# An antibody against an arginine-rich face of a ferric uptake regulator

One arginine on a target helix is held by both antibody chains at once, between a heavy-chain glutamate and a light-chain tyrosine. The target is a ferric uptake regulator family protein from Butyrivibrio, or one domain of it, and the binder is an antibody Fv. All structures and binding outcomes here are computed, not measured.

Target sequence: MSNEFVISLLKDKGFRITKQRKLIIDIILSSDGASCKEIYHKVSAKDKTVGSATVYRMIRLLEDIGVLKHVDMIALQGR

Starting design: VH: QVQLVQSGAEVKKPGSSVKVSCKASGYTFTKYLINWVRQAPGQGLEYLGIIDPDNGKANYNEKFKGRVTITADKSTSTAYMELSSLRSEDTAVYYCARESVFRSSGKYDGYVWGQGTMVTVSS VL: DVVMTQSPLSLPVTLGQPASISCRSSQSPLQTDGVSTLYWFQQRPGQSPRRLIYQFFFRDSGVPDRFSGSGSGTDFTLKISRVEAEDVGVYYCMQVLGELGTFGQGTKLEIK

Predicted structure:
Amino acid sequence: MSNEFVISLLKDKGFRITKQRKLIIDIILSSDGASCKEIYHKVSAKDKTVGSATVYRMIRLLEDIGVLKHVDMIALQGR
Amino acid sequence: QVQLVQSGAEVKKPGSSVKVSCKASGYTFTKYLINWVRQAPGQGLEYLGIIDPDNGKANYNEKFKGRVTITADKSTSTAYMELSSLRSEDTAVYYCARESVFRSSGKYDGYVWGQGTMVTVSS
Amino acid sequence: DVVMTQSPLSLPVTLGQPASISCRSSQSPLQTDGVSTLYWFQQRPGQSPRRLIYQFFFRDSGVPDRFSGSGSGTDFTLKISRVEAEDVGVYYCMQVLGELGTFGQGTKLEIK
């Protein structure tokens, strides 16, 4: 699933795709099979202001719109 | 069953500190966030802060000017909130609440609250 | 700092009729540079709060489908399509910006 398609889904829900949102989305979509903790570490390495709650809430949003599933790890849909 | 059991009611003097415990059971403590919220009598909800029990990192509402400290003990599955330099306006029910962030958890889904801890600050 | 303003503060409703609660943010949760979301909570008399809605629109597990969230920009709404006696209580919106939440003042829903 492309980043552009995910961004379009979020825009349809009324989200503005800010720089921070894009960073988190890009890392999640490049990290199939990673744990949420691994995603958080990758995000925080690039933006120290981002905490784990912020990352986990974004993962939940992507799960709710059907982009991914989470059972202890990220499972991207459409792969 | 997911459950948060908080410590009992406390009566405190102004200038002292209070430490409220929040014992979690029925789920893996380190997989979920713990929020702290208070409610003064007859008033609305006020957010205090959050902790990730896995890494122990907490963030605080700046209104409390460093008076609040939130910690977690993985070995006992217990979160703590300590409020120092107590004032009469700190009289409130203090809640912990576990936030689920993963839909796949089923019965662990949602936002689960402790029963609340009444803290009375009287001069 | 985020300020959340709810209206109305008191909402008397006839059983079986719809109810609508508004929440306005001083900073759009959809447009801020940080990651933001919005929750709705219900607090029945004498009880701990209960989350109804997360991420603006999604119901928590076990929340009846008569509850729905909507909104855009700075303005968000909780709707109850058909009010039941068990819906009496105080309703709070909460904006989450980054790690931290900010509650609205609450809206007390009462049966006429």
């Amino acid at each position: 699933m492309s980043n552009e398609f995910v961004i379009s889904l979020l825009k349809d829900k009324g989200f503005r795709i800010t720089k921070q949102r894009k960073l988190i989305i890009d890392i999640i979509l490049s990290s199939d099979g990673a744990s949420c903790k691994e995603i958080y570490h990758k995000v925080s390495a690039k933006d120290k202001t981002v905490g784990s709650a912020t990352v986990y809430r974004m993962i939940r949003l992507l799960e709710d719109i059907g982009v991914l599933k989470h059972v202890d790890m990220i499972a991207l849909q459409g792969r | 069953q997911v459950q948060l059991v908080q410590s009992g009611a406390e009566v405190k003097k102004p200038g002292s500190s209070v430490k409220v415990s929040c014992k979690a059971s029925g789920y893996t403590f380190t997989k979920y966030l713990i929020n702290w919220v208070r409610q003064a009598p007859g008033q609305g909800l006020e957010y205090l802060g959050i902790i990730d029990p896995d890494n122990g990192k907490a963030n605080y509402n700046e209104k409390f000017k460093g008076r609040v400290t939130i910690t977690a003990d993985k070995s006992t599955s217990t979160a703590y909130m300590e409020l120092s330099s107590l004032r009469s306006e700190d009289t409130a029910v203090y809640y912990c609440a576990r936030e689920s962030v993963f839909r796949s958890s089923g019965k662990y889904d949602g936002y689960v609250w402790g029963q609340g801890t009444m803290v009375t600050v009287s001069s | 700092d985020v300020v959340m303003t709810q209206s109305p503060l008191s909402l008397p409703v006839t059983l079986g009729q719809p109810a609508s609660i508004s929440c306005r943010s001083s900073q759009s949760p959809l447009q801020t540079d940080g990651v933001s979301t919005l929750y709705w909570f219900q607090q029945r008399p004498g009880q701990s709060p209960r989350r109804l809605i997360y991420q603006f629109f999604f119901r928590d597990s076990g929340v009846p489908d008569r509850f729905s969230g909507s909104g855009s920009g700075t303005d968000f709404t909780l709707k109850i399509s058909r009010v039941e006696a068990e819906d009496v209580g105080v309703y709070y919106c909460m904006q989450v910006l980054g790690e931290l939440g900010t509650f609205g003042q609450g809206t007390k829903l009462e049966i006429k």

Numbering is sequential along each chain, which makes that arginine target R57.

## The CDR1 loops and their neighbours

What happens to binding in the light-chain G34K candidate? It likely goes up by a large margin. In CDR-L1, the glycine grazes target T18, Q20 and R21, and the lysine only the first two, so direct contacts do not explain the gain. Elsewhere, light-chain P29 settles against target R16 and light-chain F58 against target L61, while some other contacts fade. This becomes the best design so far.

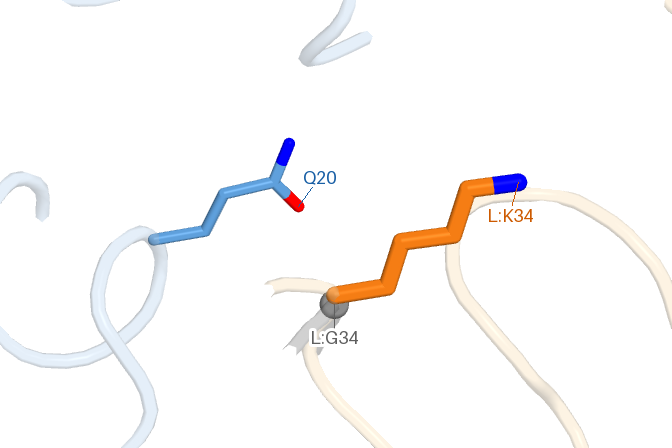
Light-chain G34K beside target Q20, with the old side chain gray, the new one orange and the target blue. Throughout, dashed lines are the polar contacts of just the one model drawn; the text goes by what most predictions agree on, which may be fewer bonds.

Which better describes heavy-chain L33M/D52E: a stronger binder than the best design so far, or a weaker one? A weaker one, by prediction. The CDR-H1 methionine keeps leucine's contact with target A53, the CDR-H2 glutamate keeps aspartate's hydrogen bond to target S52, and both now reach target Y56. Ordering these longer side chains may cost more than the added contacts repay.

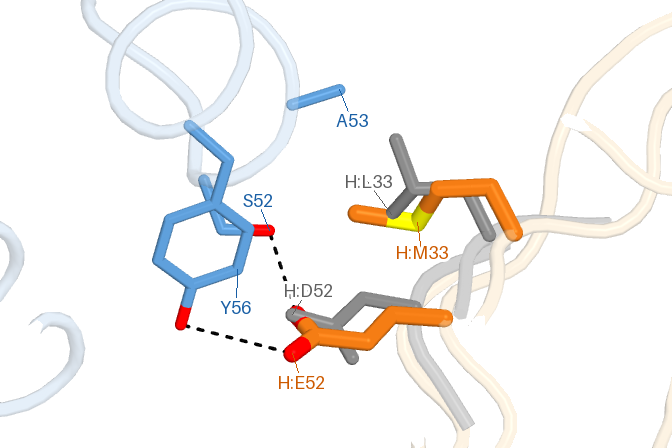
Heavy-chain L33M/D52E with target S52, A53 and Y56.

True or false: heavy-chain Y108N/light-chain V35L binds less tightly than the best design so far. True, as modelled. The asparagine gives up tyrosine's packing against target R60. In CDR-L1, the leucine reaches target M58, but light-chain D33 loses its backbone pairing with target Q20. Either substitution could be responsible.

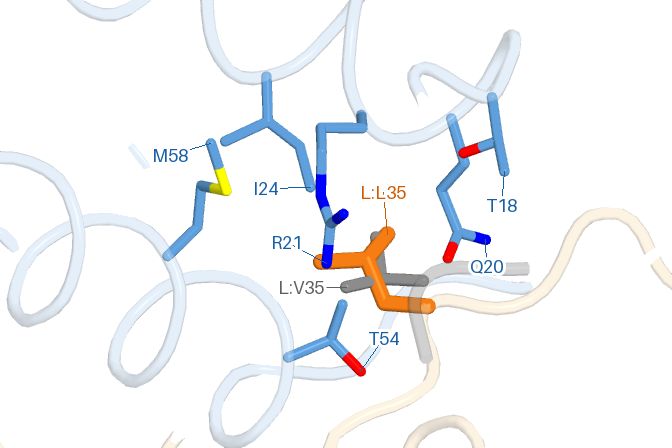
Light-chain V35L among target Q20, R21, T54 and M58.

How does light-chain V35W stack up against the best design so far? Far behind it in predicted binding. Valine nestles among target Q20, R21 and T54. Tryptophan, like leucine, extends to target M58, and the backbone bond between light-chain D33 and target Q20 again disappears. Extra bulk here probably displaces the loop.

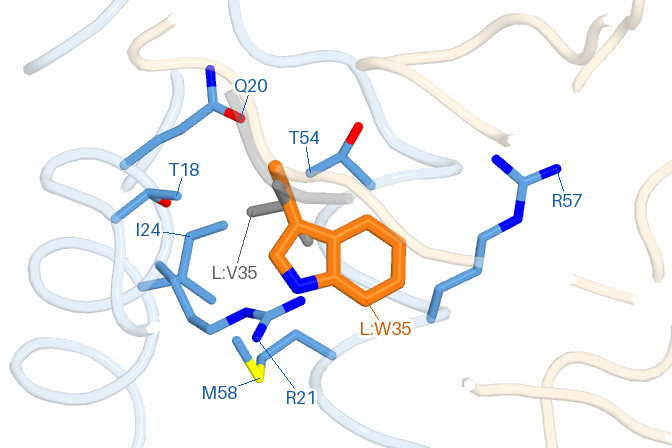
Light-chain V35W among target Q20, R21, T54 and M58.

## Around target T54, R57 and R60

Does light-chain L30Q/G98E help, hurt or make no difference? It is predicted to hurt. The glutamine loses leucine's faint contact with target R16, and neighbouring light-chain P29 also comes away from that arginine. In CDR-L3, the glutamate keeps glycine's backbone bonds to target T54 and R57 and adds a hydrogen bond to target Q20. The two effects cannot be separated.

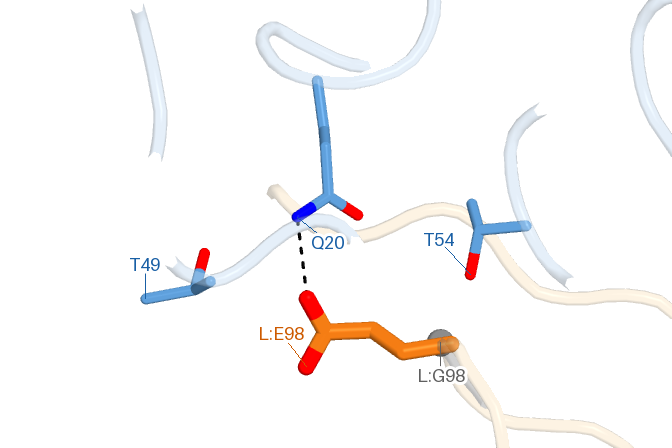
Light-chain G98E with target Q20, T49 and T54.

What happens to binding with light-chain V96G? It likely drops sharply. This CDR-L3 valine only brushes target R57, but with glycine that touch goes, as does the backbone bond from light-chain E99 to the same arginine. The branched side chain may brace the loop in a way flexible glycine cannot.

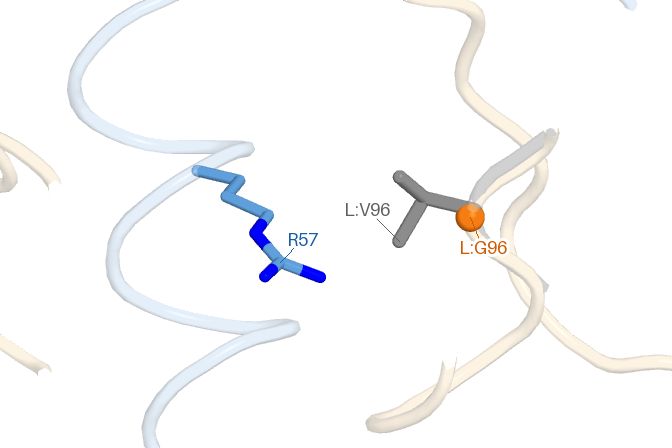
Light-chain V96G beside target R57.

Is heavy-chain Y108H/light-chain Y39F a stronger or a weaker binder than the best design so far? Neither; predicted binding is about equal. The histidine loses tyrosine's contact with target R60, and the CDR-L1 phenylalanine lacks the hydroxyl that bonds to target R57. Neither contact appears essential, but the substitutions are not kept.

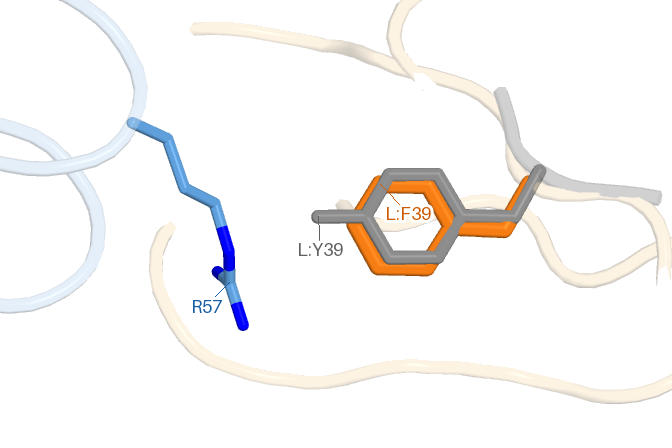
Light-chain Y39F beside target R57.

True or false: light-chain Y39R binds less tightly than the best design so far. True, according to the prediction. A hydrogen bond to target R57 gives way to a positive charge beside it, and light-chain G98 loses its backbone bond to that residue. Since phenylalanine seems tolerated, repulsion is a likelier cause than the missing hydroxyl.

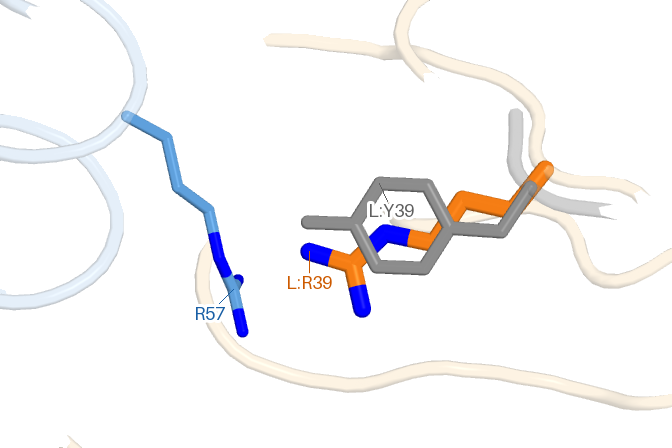
Light-chain Y39R beside target R57.

How does heavy-chain L33M/Y108D compare with the best design so far? Roughly level in computed binding, and it is not carried forward. The methionine spreads from target A53 onto S52 and Y56. The aspartate replaces tyrosine's packing against target R60 with a salt bridge, and heavy-chain S100 also bonds to that arginine. The added contacts bring no clear benefit.

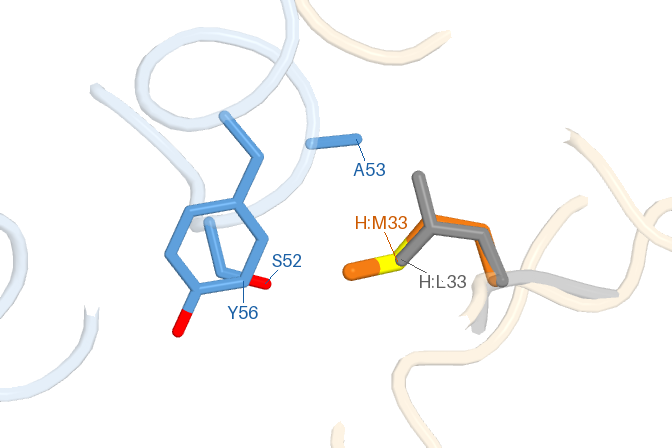
Heavy-chain L33M with target S52, A53 and Y56.

Is heavy-chain F102R/light-chain E99D helpful, harmful or neutral? Helpful, by prediction. In CDR-H3, phenylalanine's packing against target C36, Y56 and H70 gives way to an arginine that skims target R60, H70 and V71. In CDR-L3, the aspartate keeps glutamate's hydrogen bonds to target T54 and still lies against G51 and A53, though no longer bonded to their backbones. A shorter acid may suit the start of this helix, but neither substitution is tested alone. Both join the best design so far.

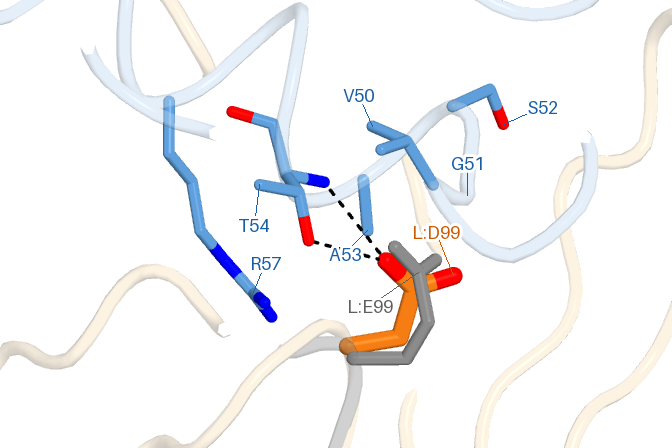
Light-chain E99D with target G51, A53, T54 and R57.

## Along target R16 to Q20, and across to T54

What happens to binding with heavy-chain Y32D/light-chain P29L? It likely rises. Heavy-chain position 32, in CDR-H1, makes no lasting target contact with either side chain. The CDR-L1 leucine merely grazes target R16, where proline both packs and makes a backbone bond. Heavy-chain R103 no longer sits close to target R60, which may ease repulsion, but the contacts otherwise leave the gain unexplained. Both substitutions are carried forward.

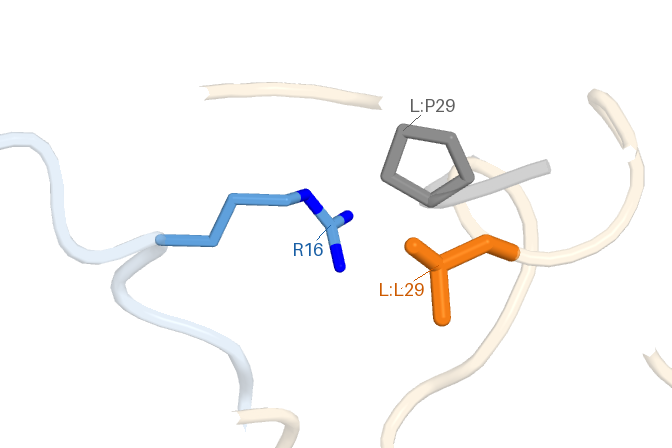
Light-chain P29L beside target R16.

Is light-chain G98H stronger or weaker than the best design so far? It is expected to be weaker. Glycine's backbone bonds to target T54, whereas histidine finds no stable hold on the target. A bulky ring may keep this part of CDR-L3 from approaching the helix.

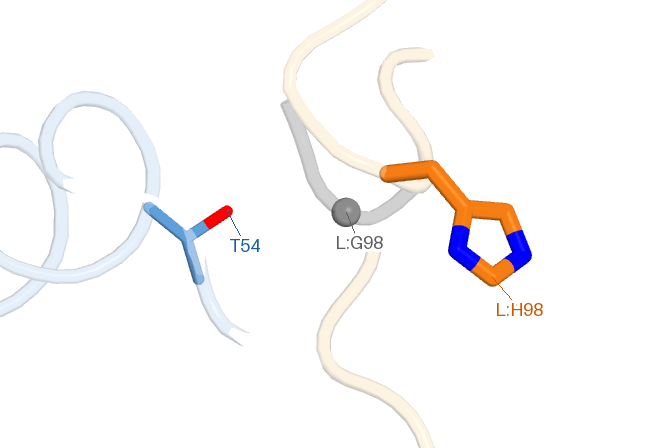
Light-chain G98H beside target T54.

True or false: heavy-chain S100A/light-chain K34G binds less tightly than the best design so far. True, as computed. The CDR-H3 alanine keeps serine's bond to target R60, and the glycine keeps lysine's bond to target T18, both through the backbone. These contacts do not explain the decline, though it agrees with lysine's earlier advantage over glycine.

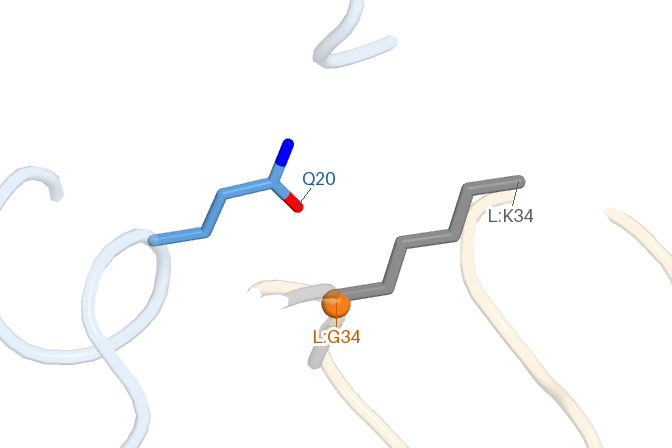
Light-chain K34G beside target Q20.

How does light-chain L30Q/K34V stack up against the best design so far? Behind it in modelled binding. The glutamine loses leucine's backbone bond to target R16, and the valine loses lysine's to target T18. CDR-L1 may sit differently, though the blame cannot be divided.

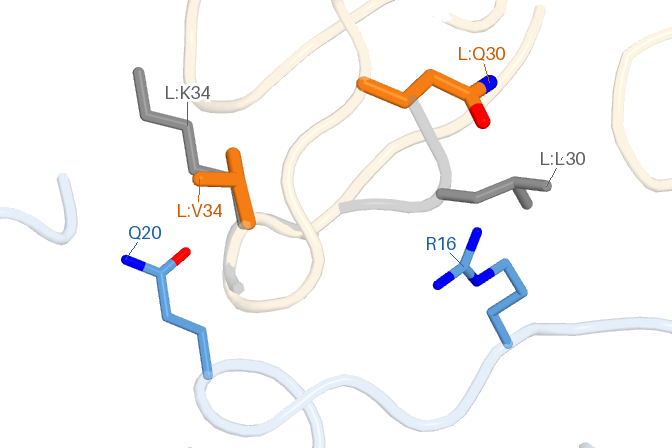
Light-chain L30Q/K34V with target R16 and Q20.

Does light-chain K34D/V96W help, hurt or make no difference? It is predicted to hurt badly. Beforehand, the lysine's backbone bonds to target T18 and the valine lightly touches target R57. Afterwards, the antibody cannot be placed reliably, so its contacts are unknown. The charge reversal, the added bulk or both could be responsible.

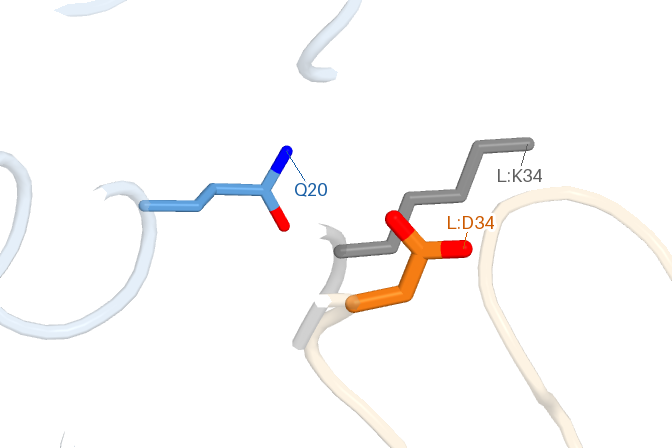
Light-chain K34D beside target Q20.

## The CDR2 loops

What happens to binding with light-chain F57N/F58K? It likely falls steeply. In CDR-L2, the first phenylalanine rests on target K13 and F15, and the second on target L61 and D64. The new complex is too uncertain to read, but polar replacements plausibly strip the cover from a partly hydrophobic patch.

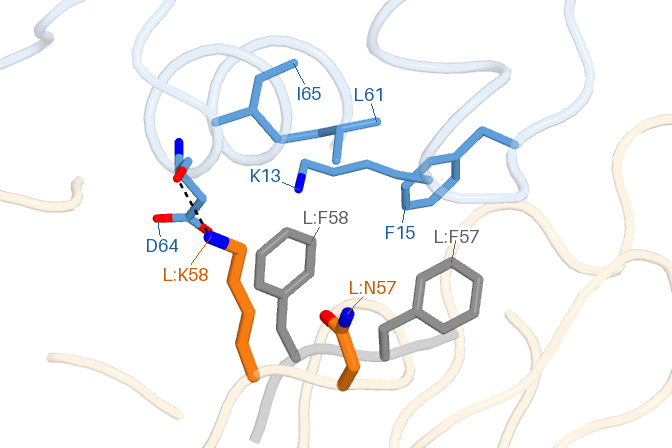
Light-chain F57N/F58K with target K13, F15, L61, D64 and I65.

Which better describes heavy-chain N55H: stronger than the best design so far, or weaker? Neither; it is predicted to bind about equally and is not kept. The CDR-H2 asparagine skims target Y40 and S52, while histidine presses against both and hydrogen-bonds to the serine. The cost of shedding water may offset that closer fit.

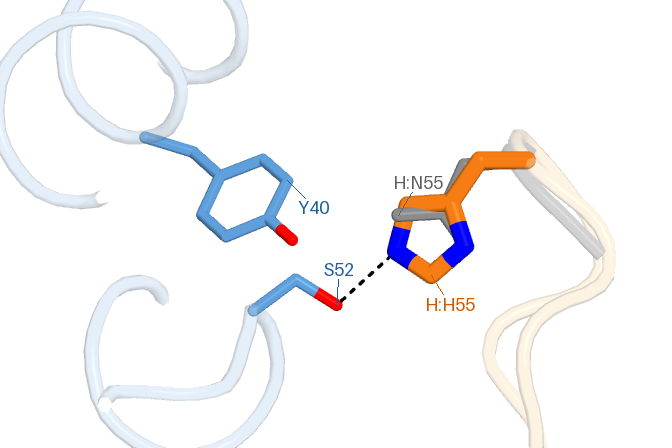
Heavy-chain N55H with target Y40 and S52.

## The whole interface

The best design overall combines heavy-chain Y32D/F102R with light-chain P29L/G34K/E99D. It is predicted to bind far better than the start, with a confidently modelled interface.

Final design: VH: QVQLVQSGAEVKKPGSSVKVSCKASGYTFTKDLINWVRQAPGQGLEYLGIIDPDNGKANYNEKFKGRVTITADKSTSTAYMELSSLRSEDTAVYYCARESVRRSSGKYDGYVWGQGTMVTVSS VL: DVVMTQSPLSLPVTLGQPASISCRSSQSLLQTDKVSTLYWFQQRPGQSPRRLIYQFFFRDSGVPDRFSGSGSGTDFTLKISRVEAEDVGVYYCMQVLGDLGTFGQGTKLEIK

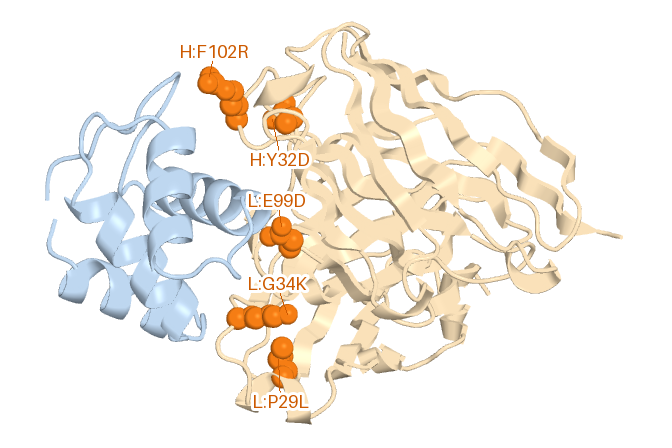
The final complex, with the target pale blue, the binder pale orange and side chains that differ from the start as orange spheres.

The predictions favor a binder that meets this target's charges with opposite ones: heavy-chain E99 and D54 pair with target R57 and K37, and heavy-chain K31 and R103 with target D72 and E63, although no candidate varies these positions.

On the light chain, they favor lysine at 34, compact valines at 35 and 96, and glycine at 98. Paired substitutions also point, less firmly, to leucine at 30, aromatic rings at 57 and 58 over target F15 and L61, and a short acid at 99 beside target T54.

They disfavor bulk at light-chain 35, glycine at 96, histidine at 98, a positive charge at 39 beside target R57, and a polar pair in place of the CDR-L2 rings. Extra contacts around target S52 and Y56 bring no predicted gain in the candidates that make them.